A phenylalanine on a loop is the landmark of this site on the DUF7659 family protein from Thiothrix, and side chains from two helices of a 63-residue minibinder gather around it. Nothing here comes from an assay: the structures and all effects on binding are a model's predictions.

Target: MKSRTEYHESGITAILDKYGAFFAFSQGQYNRNAKTGVEYTSFGSGLLVPKPHAEAVAAELVENSTNAVKQDINENGITAIIKRELSNHEYGYTRDIADTLSVLEPYGVTAQQVQAIADSMDWSDY

Starting binder: SLSPEEAEEIQEKIYEESEKVLKKNKGDPKKKRKFLRYLKEQIKKYPEIKSLKDMLEYFKIML

Mutations are always in the binder, and each design is compared with the parent sequence, meaning the best one so far.

Mutating aspartate 54 to glutamate and glutamate 57 to alanine, both in helix 3, makes essentially no difference to predicted binding. The longer Glu54 stays against target Phe25 and Ser45 and adds hydrogen bonds to the backbone of Ser45 and Gly46, without evident benefit. Position 57 only grazes the target either way.

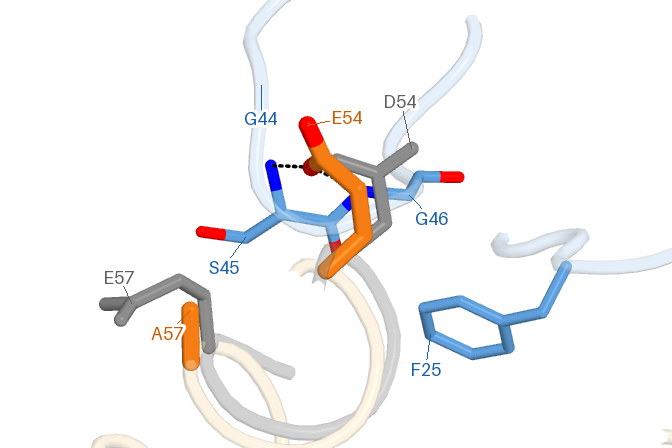
Aspartate 54 to glutamate and glutamate 57 to alanine near target Phe25, Ser45 and Gly46, with old side chains gray, new ones orange and target residues blue. Here and below, any dashes link polar atoms that lie close in one sampled model; only those that persist from model to model count as bonds in the text.

With proline 29 to alanine and tyrosine 58 to glutamate, the binder is expected to hold less tightly. It has no reliable modelled placement. Pro29 only brushes target Asn88, whereas Tyr58 lies against target Phe23 and Phe25, where a carboxylate would plausibly be unwelcome.

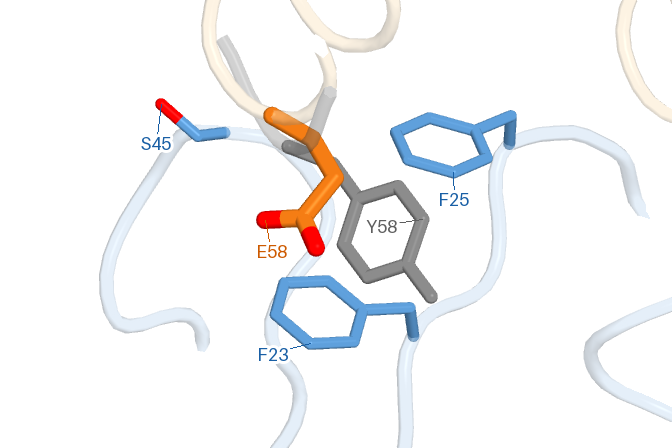
Tyrosine 58 to glutamate beside target Phe23, Phe25 and Ser45.

After lysine 30 to arginine and aspartate 54 to glutamate, predicted affinity is about the same. Neither residue at 30, in helix 2, keeps a contact with the target, and Glu54 again reaches the backbone of target Gly46 to little effect.

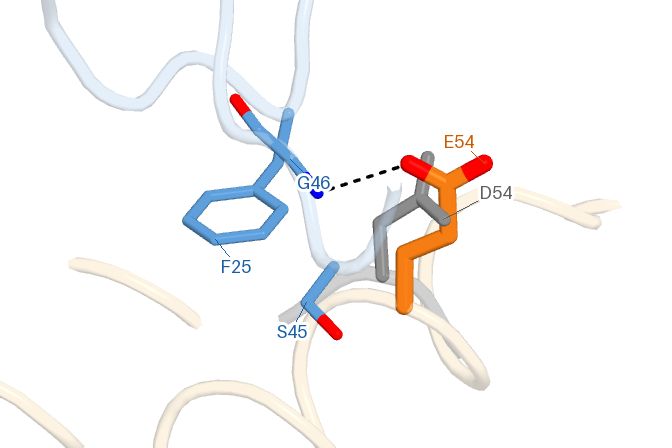
Aspartate 54 to glutamate beside target Phe25, Ser45 and Gly46.

For lysine 40 to tyrosine with tyrosine 58 to glutamine, the computed consequence is a loss of binding. This removes Lys40's salt bridge to target Asp99 and swaps the ring beside the two phenylalanines for a polar amide. Either could matter, and no trustworthy complex emerges to inspect.

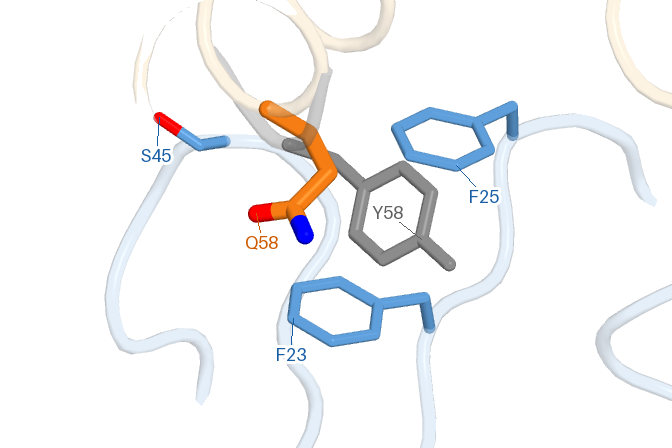
Tyrosine 58 to glutamine beside target Phe23, Phe25 and Ser45.

Lysine 40 to glutamine plus isoleucine 61 to valine is expected to leave binding much as it is. The bridge to target Asp99 disappears, so it looks dispensable. A backbone hydrogen bond to target Arg4 shifts from binder Lys60 to Val61.

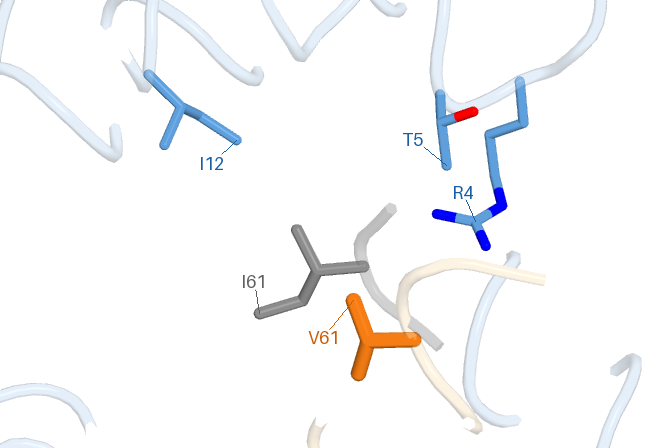
Isoleucine 61 to valine beside target Arg4, Thr5 and Ile12.

Following glutamate 8 to arginine and leucine 63 to glutamate, the predicted grip is weaker, and the binder's placement becomes uncertain. In the parent sequence, Glu8 in helix 1 hydrogen-bonds to the backbone of target Gly28, near the start of a helix. Such spots generally suit acids better than arginine. The terminal Leu63 only skims target Arg4 and Thr5.

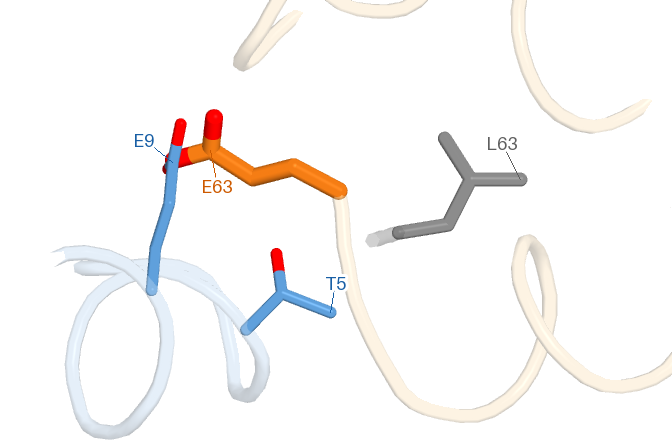
Leucine 63 to glutamate, laid onto the parent's pose, near target Thr5 and Glu9.

After glutamate 8 to arginine and aspartate 54 to methionine, modelled affinity is lower, again without a dependable pose. Arg8 is the shared suspect, though replacing Asp54 against target Phe25 and Ser45 may contribute.

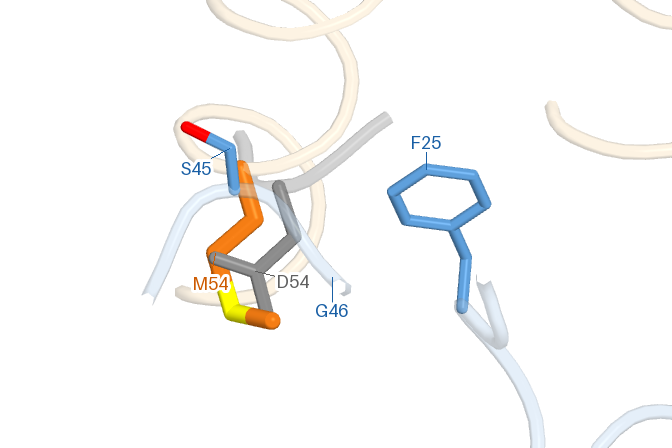
Aspartate 54 to methionine beside target Phe25, Ser45 and Gly46.

Aspartate 54 to glutamate with tyrosine 58 to histidine brings no real difference in predicted binding. Glu54 keeps target Phe25 but leaves Ser45. The smaller ring of His58 still rests on both phenylalanines, which may be enough.

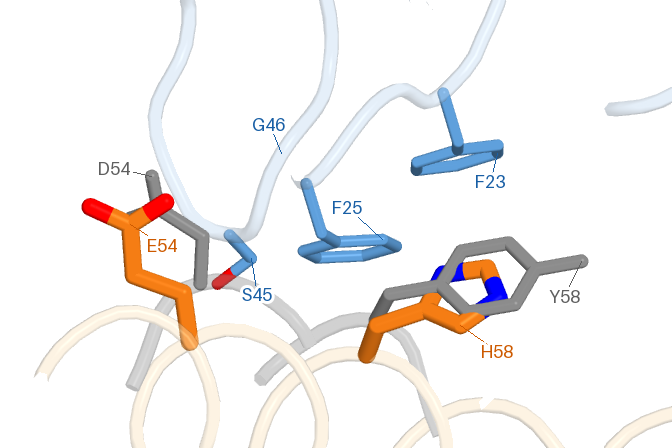
Aspartate 54 to glutamate and tyrosine 58 to histidine near target Phe23, Phe25 and Ser45.

Pairing aspartate 54 to glutamate with tyrosine 58 to methionine has little effect on computed binding. Glu54 retains the old packing and Met58 covers target Phe23 and Phe25, so a ring seems unnecessary. The starting binder remains the parent sequence.

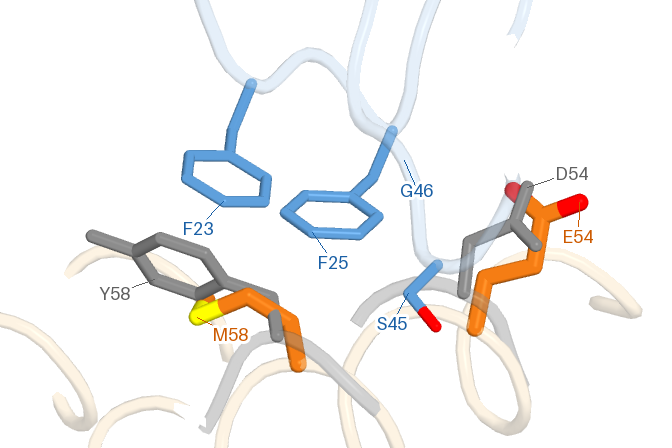
Aspartate 54 to glutamate and tyrosine 58 to methionine near target Phe23, Phe25 and Ser45.

Following glutamate 8 to aspartate and glutamine 11 to isoleucine, the design is predicted to bind far more tightly. The shorter Asp8 hydrogen-bonds to the backbone of target Gln27 as well as Gly28, much like a helix cap. Ile11 gives up glutamine's hydrogen bond to the Phe25 backbone but sets a hydrophobic side chain against target Phe25 and Ser26. Either could drive the gain, and both join the parent sequence.

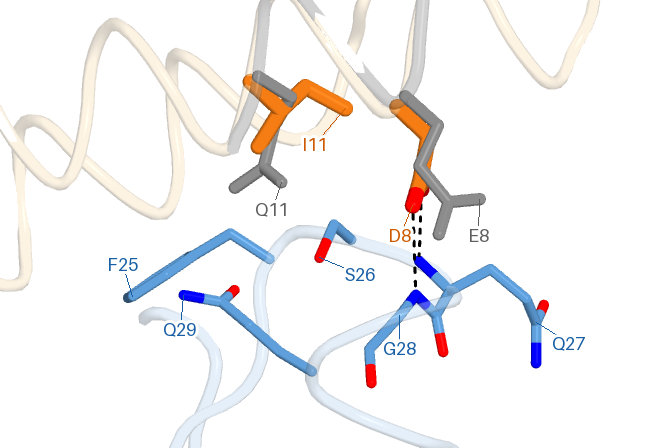
Glutamate 8 to aspartate and glutamine 11 to isoleucine along target Phe25 through Gln29.

After lysine 40 to leucine and serine 51 to phenylalanine, computed affinity is much lower. Leu40 loses the bridge to target Asp99, a loss tolerated earlier. That points toward position 51 in helix 3, where phenylalanine still touches target Phe25 but cannot make serine's hydrogen bond to its backbone.

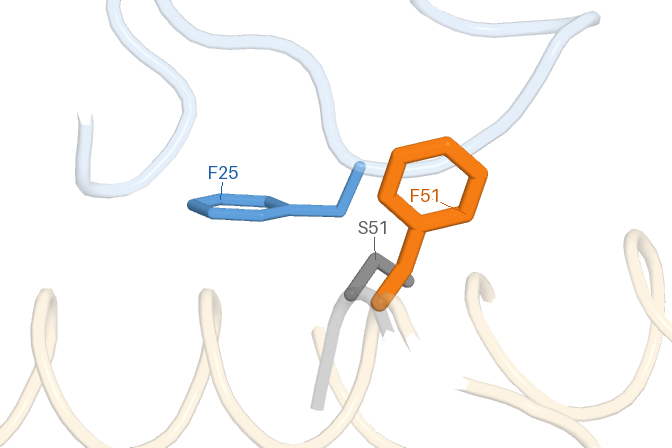
Serine 51 to phenylalanine beside target Phe25.

For glutamate 12 to serine with arginine 37 to phenylalanine, the prediction is a large loss of binding. Glu12 hydrogen-bonds to target Ser26 and the Gln29 backbone and pairs with Arg32, none of which serine manages. Binder Asp8 turns to Ser26 and Arg32, abandoning its backbone bonds. Phe37 also loses arginine's hold on target Tyr93, so the cost may be shared.

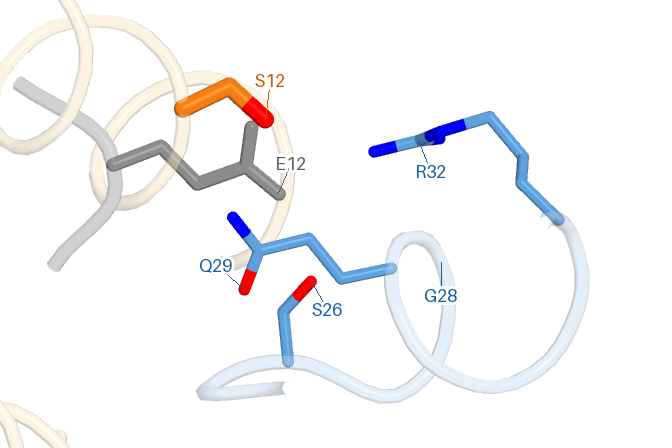
Glutamate 12 to serine beside target Ser26, Gln29 and Arg32.

Leucine 36 to tyrosine together with tyrosine 58 to threonine is predicted to improve binding. Leu36, in helix 2, hardly reaches the target, while Tyr36 hydrogen-bonds to target Asp99. Thr58 keeps contact with both phenylalanines and adds a hydrogen bond to the backbone of target Ser45, a mixed surface that suits its methyl and hydroxyl groups. Both mutations carry forward.

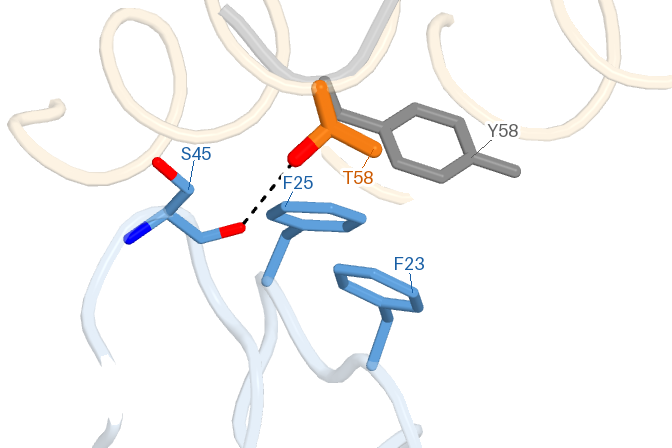
Tyrosine 58 to threonine beside target Phe23, Phe25 and Ser45.

With isoleucine 61 to methionine and leucine 63 to methionine, the binder is expected to hold more tightly, and both are kept. Their contacts don't explain why. Before and after, 61 makes a backbone hydrogen bond to target Arg4, while 63 makes one to Asn88 and leans on His89.

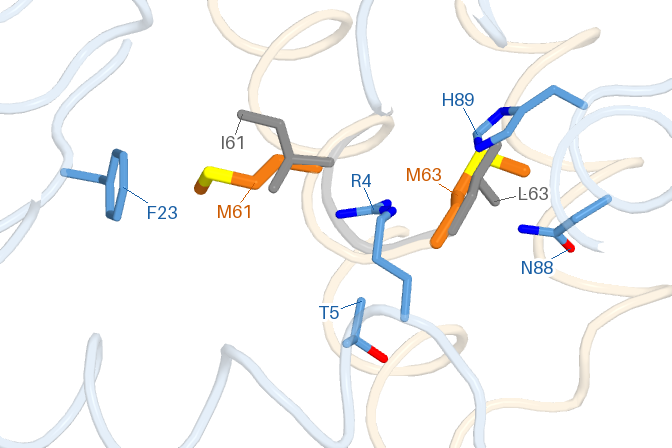
Isoleucine 61 to methionine and leucine 63 to methionine near target Arg4, Asn88 and His89.

After methionine 61 to glutamine and methionine 63 to valine, predicted affinity falls sharply. Gln61 preserves the bond to target Arg4. Val63 touches target Asn88 and His89 but loses its backbone hydrogen bond, perhaps because a beta-branched residue seats the tail differently.

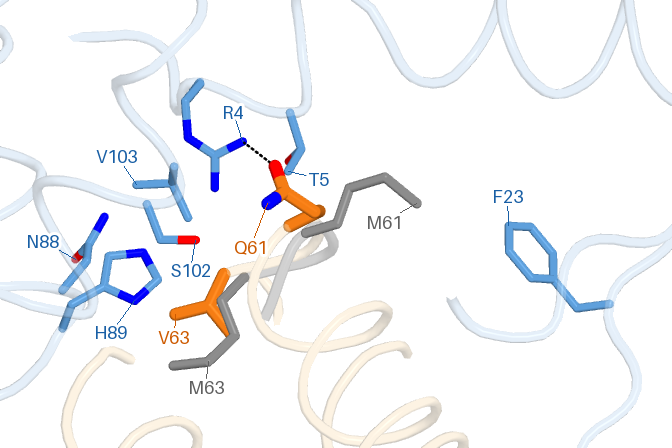
Methionine 61 to glutamine and methionine 63 to valine near target Arg4, Asn88 and His89.

Arginine 33 to tyrosine with methionine 55 to isoleucine comes out as a loss in modelled binding. Tyr33, in helix 2, lies against target Glu90, Tyr93 and Thr94, but gives up a hydrogen bond to Asn88 and a positive charge beside Glu90. Binder Arg37 also loses its salt bridge to Glu90. Ile55 still meets target Phe25, so the polar losses seem the likelier cause.

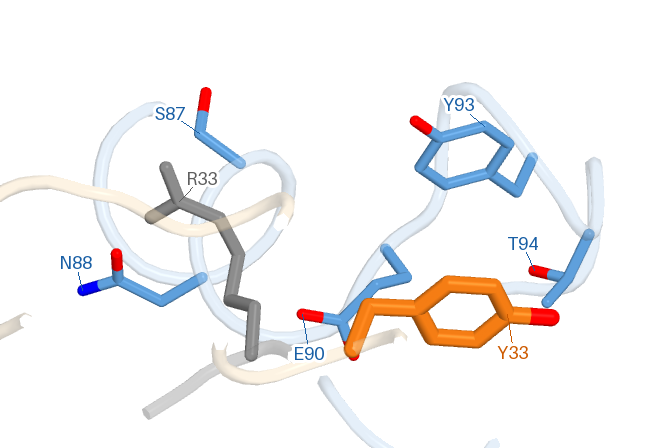
Arginine 33 to tyrosine beside target Asn88, Glu90, Tyr93 and Thr94.

Isoleucine 11 to arginine plus threonine 58 to tyrosine is predicted to impair binding severely. Arg11 touches target Ser26 but no longer Phe25, and binder Ser51 loses its packing on Phe25 too. Tyr58 covers both phenylalanines without threonine's bond to Ser45. Poorer enclosure of Phe25 is a plausible explanation, though neither mutation is isolated.

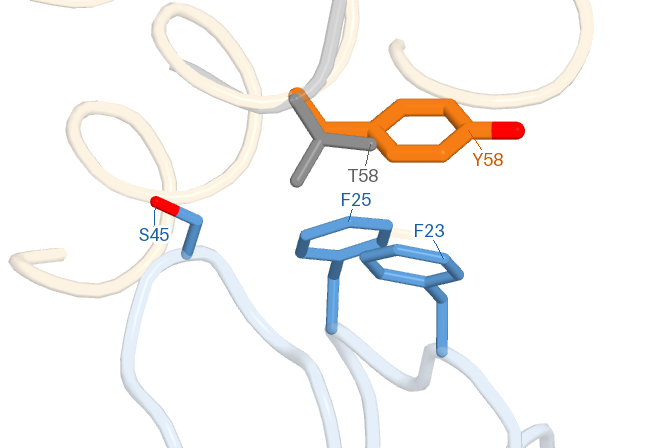
Threonine 58 to tyrosine beside target Phe23, Phe25 and Ser45.

The best design overall carries Asp8, Ile11, Tyr36, Thr58, Met61 and Met63. Its interface is confidently modelled, and it is predicted to bind far better than the start.

Final binder: SLSPEEADEIIEKIYEESEKVLKKNKGDPKKKRKFYRYLKEQIKKYPEIKSLKDMLETFKMMM

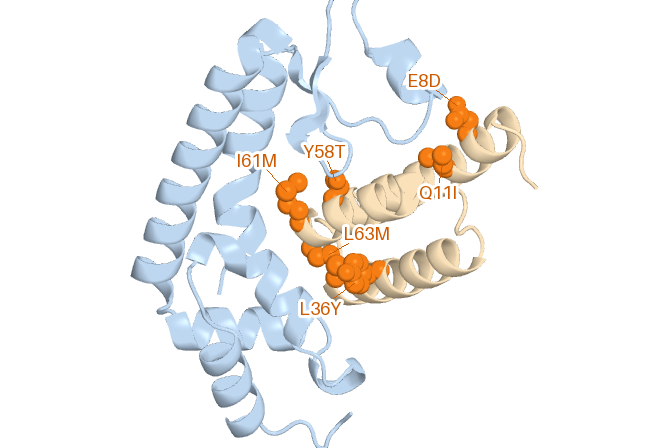
The final complex, with the target pale blue, the binder pale orange and side chains that differ from the start as orange spheres.

The predictions favor a binder that surrounds target Phe25 while hydrogen-bonding to the backbone nearby. Binder Ile11, Tyr15 and Met55 supply the nonpolar surface, and Ser51 and Thr58 supply small hydroxyl-bearing side chains. Either acid serves at 54, and histidine or methionine can stand in for the original tyrosine at 58. Next to that loop, the preference is for acids, with Asp8 at the start of the target helix and Glu12 facing target Ser26 and Arg32.

Along helix 2, the favored set is arginine at 33 and 37 toward target Glu90, and tyrosine at 36 toward target Asp99. The tail does best with methionines at 61 and 63, its backbone bonded to target Arg4 and Asn88. Since all mutations come in pairs, the things to avoid are inferences: arginine at 8 or 11, serine at 12, aromatics at 33 or 37, bulk at 51, glutamate or glutamine at 58, and glutamine at 61 with valine at 63.